User: The target is pyrimidine/purine nucleoside phosphorylase from Aliivibrio salmonicida.

Target sequence: MLTVNSYFDESVKSIGFEQNKNAISVGVMLPGSYTFGTNAAEKMTVVTGSLTIKRSSDADWVTFSSGEFFSVEGSSSFDVNVEIETAYLCEYL

Starting minibinder: DLIVEKYRRMAEELVEDAENGKMTLKEFFKGANAIIDEAKDNKEDLKEIMRELQKEMPNSKYVQIFARMLFR

A model of the two together, with the target as the first chain:
């Protein structure tokens, strides 16, 4: 089943699904600044665009572009700055 | 139901406290995760509660953060 989600006044939208019992979402973030908390650990892959992020454990902001990925621990958080419309894949671990 | 109403009150109270400046953002993440973990057998009910809160409090960043933590 596909689940459509929307966050932050329509600025972040995702489609969630399961693949072989793995929870996955694909989405788009519009330009803006966001704060995300995590329950499960997450692997985020940038499909097109870029995400500049700072996790709780990061000393500085780090930018990830198309094809690159990063992970966030469960029960943690990360801040995101988005300069251009960015599509992403999120895998919940 | 009594279980669903319990989770609704817990979620509403957490968001209201955060909106009123009664907790830090870190405390909010911890509280939201505690509710998600406690409601693991009622996850779909908690999701529906959060969808209702998104409609009731459309300008609350805390509702959006909580919803994103839960909806996957």
């Amino acid at each position: 089943m596909l689940t459509v989600n929307s966050y932050f006044d329509e600025s972040v939208k995702s489609i969630g699904f399961e693949q072989n019992k793995n929870a996955i979402s694909v989405g788009v973030m519009l330009p803006g600044s966001y704060t995300f908390g995590t329950n499960a650990a997450e692997k985020m892959t940038v499909v097109t665009g870029s995400l500049t992020i700072k996790r709780s454990s990061d000393a500085d902001w780090v930018t990830f572009s198309s094809g690159e990925f990063f992970s966030v621990e469960g029960s943690s958080s990360f801040d995101v700055n988005v300069e251009i419309e960015t599509a992403y894949l999120c895998e919940y671990l | 139901d009594l279980i669903v109403e319990k989770y609704r009150r817990m979620a509403e109270e957490l968001v209201e406290d955060a909106e009123n400046g009664k907790m830090t953002l870190k405390e909010f993440f911890k509280g939201a995760n505690a509710i998600i973990d406690e409601a693991k057998d009622n996850k779909e009910d908690l999701k529906e509660i959060m969808r209702e809160l998104q409609k009731e409090m459309p300008n609350s960043k805390y509702v959006q953060i909580f919803a994103r933590m839960l909806f996957r």

Model: Structures and binding changes alike are computed for each variant, not measured.

User: Should the binder replacement F71L go into affinity maturation?

Model: Yes; it is predicted to boost binding. In helix 4, Leu71 rests against target Asn5 and Tyr7 as phenylalanine does, and its backbone adds a hydrogen bond to that tyrosine. The smaller side chain may let the helix settle closer. This candidate becomes the parent, the design to beat.

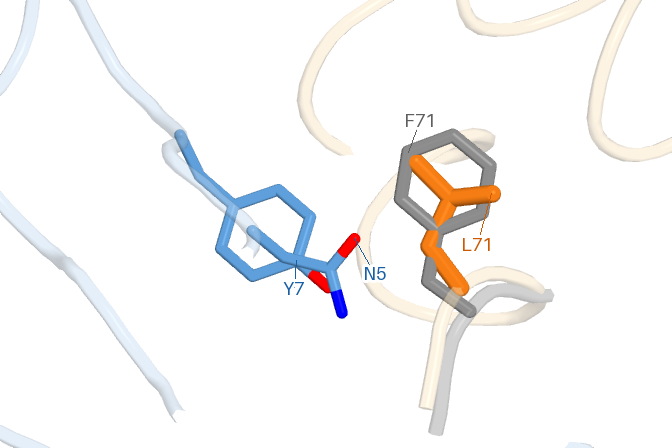
F71L beside target Asn5 and Tyr7, with the old side chain gray, the new one orange and target residues blue. Here and below, any dashes link polar atoms that lie close in one sampled model; only those that persist from model to model count as bonds in the text.

User: Predict the effect of F29I and R72Q on complex formation.

Model: It is predicted to be favoured. Binder position 29, in helix 2, shifts from target Thr35, Gly37 and Ser77 to Ser75 and Ser76. The binder's terminal residue stays against target Tyr92, while its backbone trades a hydrogen bond to Asn5 for bonds to Tyr7, Ser14 and Tyr92. Either replacement could be responsible, and both enter the parent.

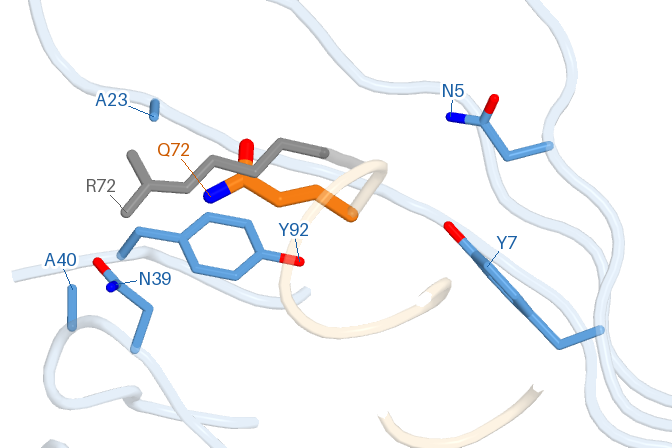
R72Q with target Asn5, Tyr7 and Tyr92.

User: What consequence do N59K and Q64E have for binding?

Model: Essentially none is predicted. Lys59, in a binder loop, gains a salt bridge to target Asp9, and Glu64 in helix 4 keeps glutamine's contacts with target Tyr7 and Phe8. The binder's terminus loses two hydrogen bonds, perhaps offsetting the gain. The parent stays.

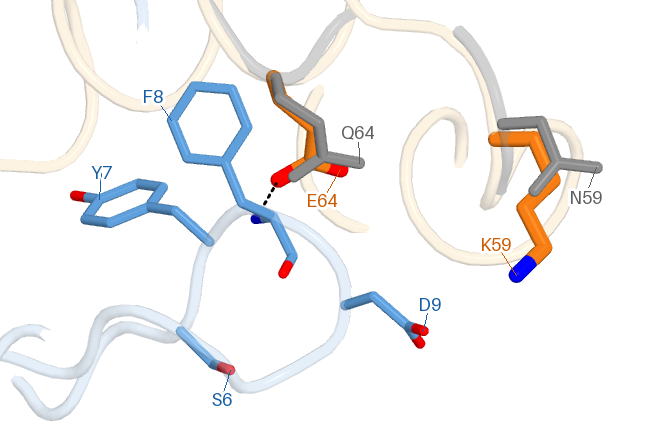
Q64E and N59K with target Tyr7, Phe8 and Asp9.

User: Assess whether Y7L damages binding.

Model: It doesn't; modelled binding is stable. The binder's own position 7, in helix 1, makes no lasting target contact with either side chain. The replacement is not kept.

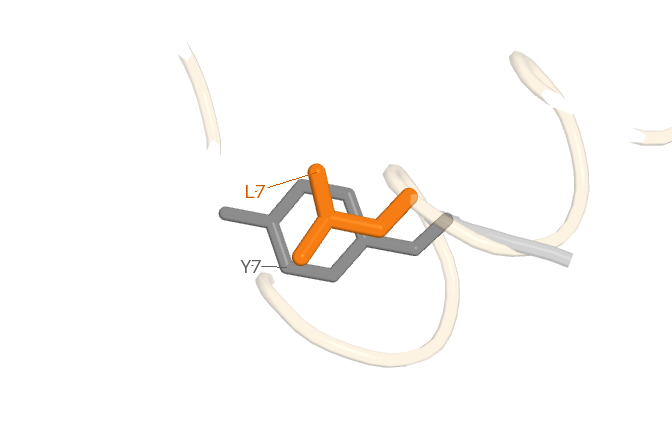
Y7L, with no target residue near enough to draw.

User: Should E19K, S60N, Q64E and L70V go forward?

Model: Yes; predicted binding improves slightly. Binder positions 19 (helix 1), 60 (loop) and 70 (helix 4) have no stable target contact before or after, and position 64 keeps its partners. Elsewhere, binder Ile36 and Asp37 engage target Asn39, while Asn33 loses a hydrogen bond to target Ser75. The contacts offer no clear cause, but all four replacements join the parent.

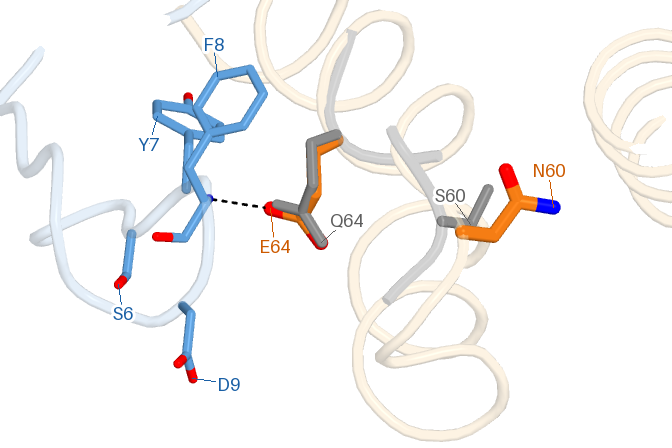
Q64E and S60N with target Tyr7, Phe8 and Asp9.

User: Predict how I36L, R68W, L71I and Q72I affect complex formation.

Model: It is predicted to be disfavoured. In helix 4, Trp68 reaches target Tyr88 but replaces arginine's salt bridge to Glu42 with a hydrogen bond. Binder Leu36 still touches target Asn39, Ile71 stops packing against target Tyr7, and Ile72 loses the terminal backbone hydrogen bonds. Those losses plausibly contribute, though no single replacement can be blamed. The parent stands.

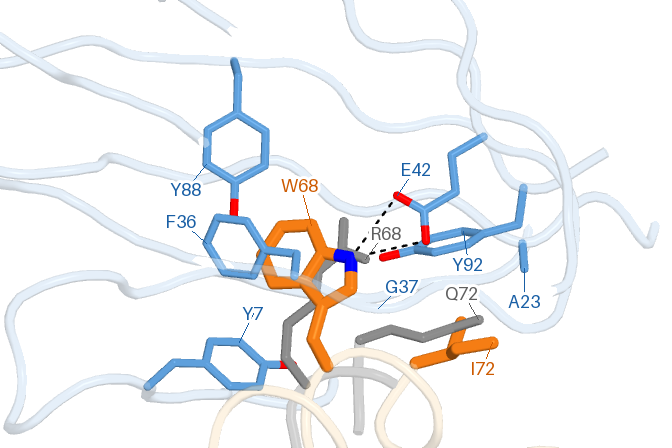
R68W and Q72I with target Tyr7, Phe36, Glu42, Tyr88 and Tyr92.

User: What do K6R and V15I do to binding?

Model: It is expected to stay about the same. Both are conservative changes in helix 1, without persistent target contacts before or after. Neither is kept.

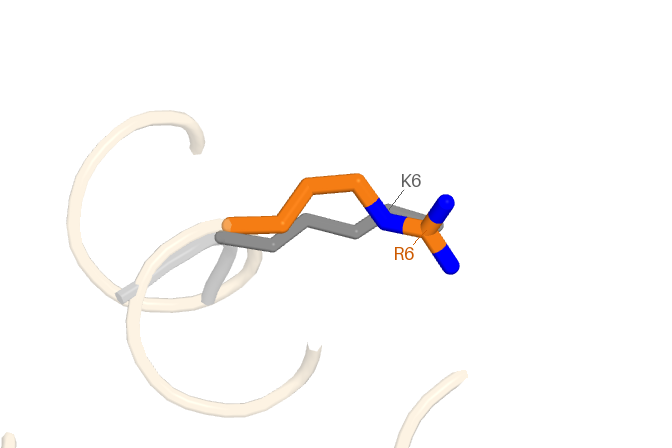
K6R, with no target residue within drawing range.

User: Assess whether Y7F, L25E, E64Q and Q72H damage binding.

Model: They don't; predicted binding holds. Binder Phe7 stays off the interface, and Gln64 keeps glutamate's contacts. In helix 2, Glu25 exchanges packing against target Thr35 for a hydrogen bond to Ser77, near the like-charged Asp79. Binder His72 still lies against target Tyr92 but loses the backbone hydrogen bonds, suggesting they are not essential. The parent is unchanged.

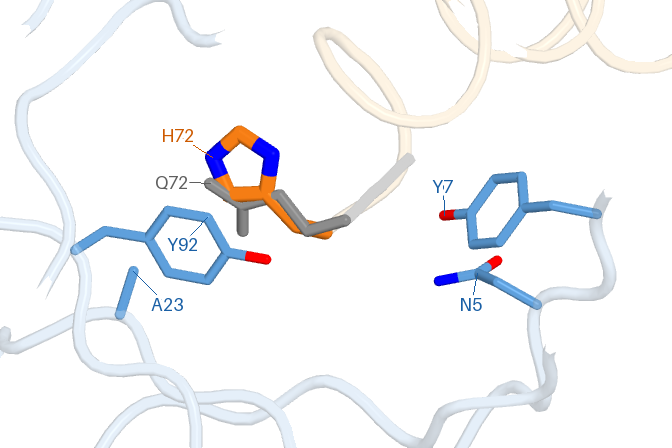
Q72H with target Asn5, Tyr7, Ala23 and Tyr92.

User: Should N33T and R68W go into affinity maturation?

Model: They are optional; predicted binding seems unaffected. In helix 2, Thr33 hydrogen-bonds to target Ser75 instead of Thr38 and Asn39. Binder Trp68 again gives up the salt bridge for a hydrogen bond, while adding target Met44 and Tyr88 to its packing partners. The broad ring may compensate for lost polar contacts. The parent stays.

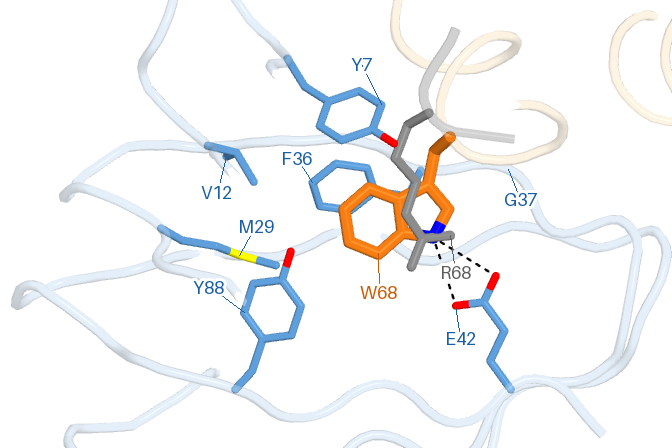
R68W with target Tyr7, Phe36, Glu42 and Tyr88.

User: Predict the effect of M69Q on complex formation.

Model: It is predicted to be disfavoured. Met69, in helix 4, lies against target Gly37. Glutamine touches Thr38 too, but binder Ile36 and Asp37 lose hold of target Asn39. A polar amide may be costly to bury here without a hydrogen bond. The parent keeps methionine.

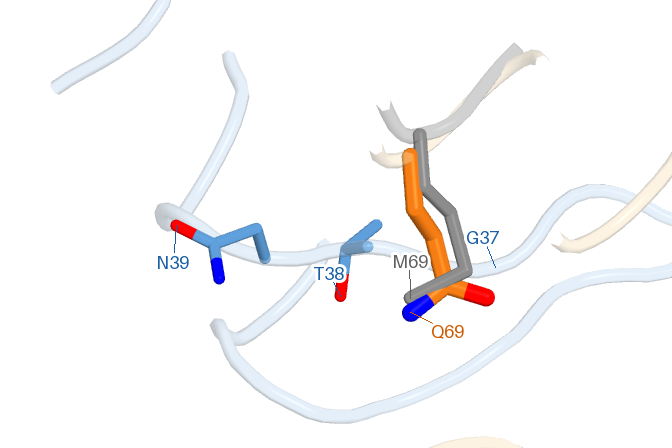
M69Q with target Gly37, Thr38 and Asn39.

User: What consequence do E64F, M69N, L71S and Q72I have?

Model: Modelled binding becomes weaker. Binder Phe64 spreads onto target Thr35 and Phe36 but loses the hydrogen bond to Phe8's backbone. Binder Asn69 and Ser71 swap packing for hydrogen bonds to target Gly37, Asn5 and Tyr7, and Ile72 loses its backbone bonds. The new polar contacts may not repay the lost nonpolar cover. This candidate is dropped.

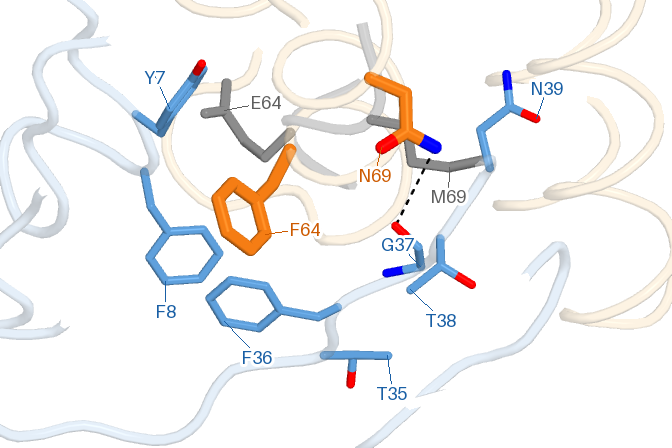
E64F and M69N with target Tyr7, Phe8, Thr35, Phe36 and Gly37.

User: Assess whether N33F and E64F damage binding.

Model: They do; predicted binding suffers greatly. Binder Phe33 sits against target Asn39 and Ser75, and Phe64 against target Tyr7 and Phe8. Neither ring can supply the former hydrogen bonds to Asn39 or to the backbone of Thr38 and Phe8, which probably explains the drop. Their separate shares are unknown, and the parent stands.

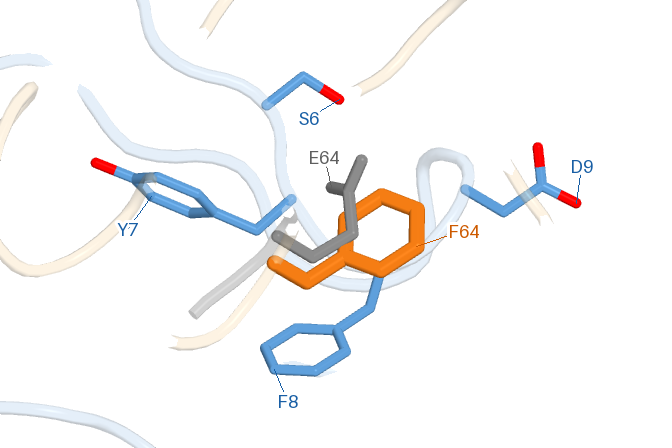
E64F with target Ser6, Tyr7, Phe8 and Asp9.

User: Should N33R go forward?

Model: No; it is expected to undermine binding. Arginine still hydrogen-bonds to target Asn39 but loses asparagine's bond to the Thr38 backbone, and binder Asp37 lets go of Asn39. The long side chain may fit this compact polar network poorly.

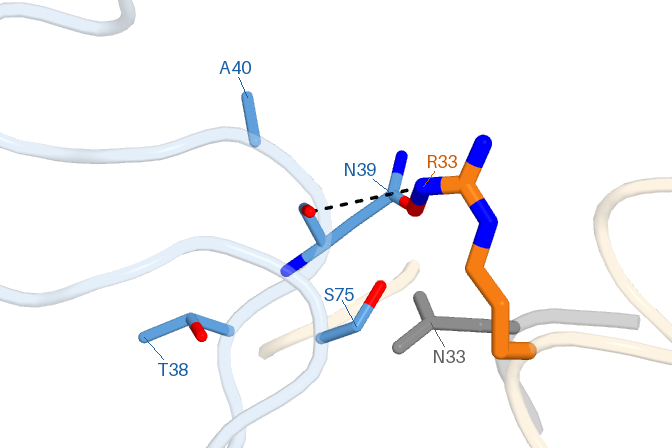
N33R with target Thr38, Asn39, Ala40 and Ser75.

User: Predict how I29T, K61M, R68T and M69L affect complex formation.

Model: It is predicted to be strongly disfavoured, and the binder sits differently. Its positions 29, 68 and 69 all lose their stable contacts, including the salt bridge to target Glu42. In helix 4, Met61 engages target Tyr7, Thr35 and Phe36, whereas lysine only grazes Phe8. Removing several anchors together probably unseats the binder. The parent stays.

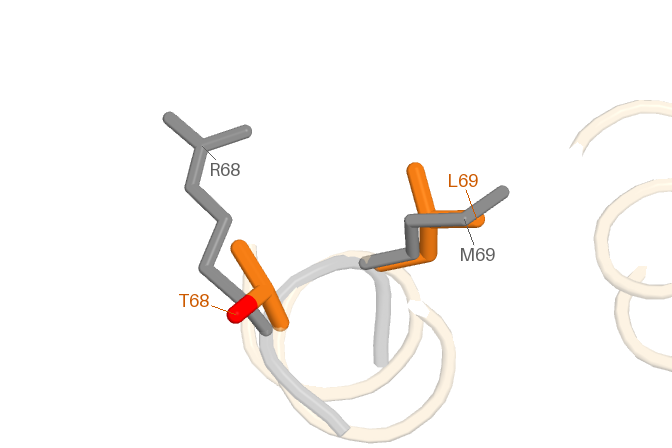
R68T and M69L, with the old binder overlaid on the new pose and no target residue near enough to draw.

User: What do N33Q, I36N, Q54N and E64L do to binding?

Model: Computed binding becomes much weaker. Binder Gln33 bonds to target Asn39 and Ser75 but misses the Thr38 backbone, and Asn36 only brushes the Asn39 that isoleucine packs against. Asn54, in helix 3, preserves the bond to target Ser6's backbone. Binder Leu64 loses both contact with target Tyr7 and the bond to Phe8. Lost bonds to the target backbone are again a plausible cause, and the candidate is dropped.

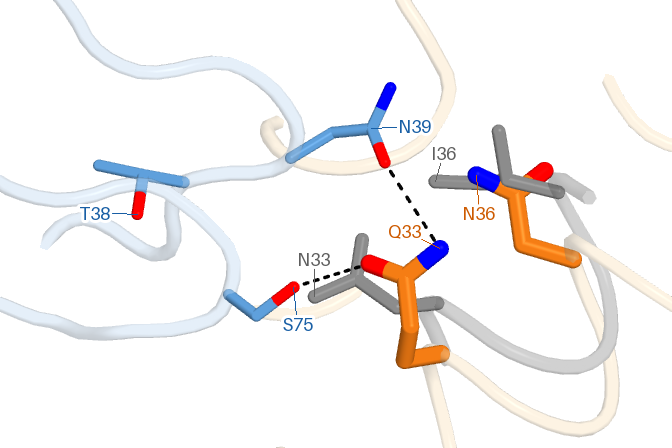
N33Q and I36N with target Thr38, Asn39 and Ser75.

User: Which design ranks best, and what does this target want?

Model: The best carries E19K, F29I, S60N, Q64E, L70V, F71L and R72Q. It is predicted to bind far better than the start, with a confidently modelled interface.

Its sequence: DLIVEKYRRMAEELVEDAKNGKMTLKEFIKGANAIIDEAKDNKEDLKEIMRELQKEMPNNKYVEIFARMVLQ

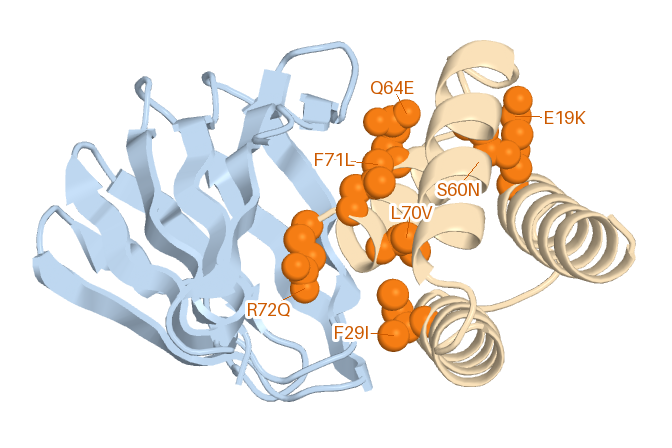
The final complex, with the target pale blue, the binder pale orange and side chains that differ from the start as orange spheres.

The predictions favour an interface carried by binder helices 2 and 4. In helix 2, they favour Ile29 against target Ser75 to Ser77, and a short polar residue at 33, with asparagine joining Ile36 and Asp37 around target Asn39.

In helix 4, they favour glutamate or glutamine at 64 to bond with the target's Phe8 backbone, methionine at 69 over target Gly37, and leucine at 71 against target Asn5 and Tyr7. Binder Arg68 combines packing against aromatic rings with a salt bridge to target Glu42, though tryptophan is tolerated alongside Thr33. The terminal Gln72 rests against target Tyr92.

The changes to avoid are long or bulky residues at binder position 33, polar amides at 69 and hydrophobic residues at 64, although that last warning rests only on combined replacements. Stripping positions 29, 68 and 69 of their contacts together also appears costly, while the helix 1 positions tried seem to matter little.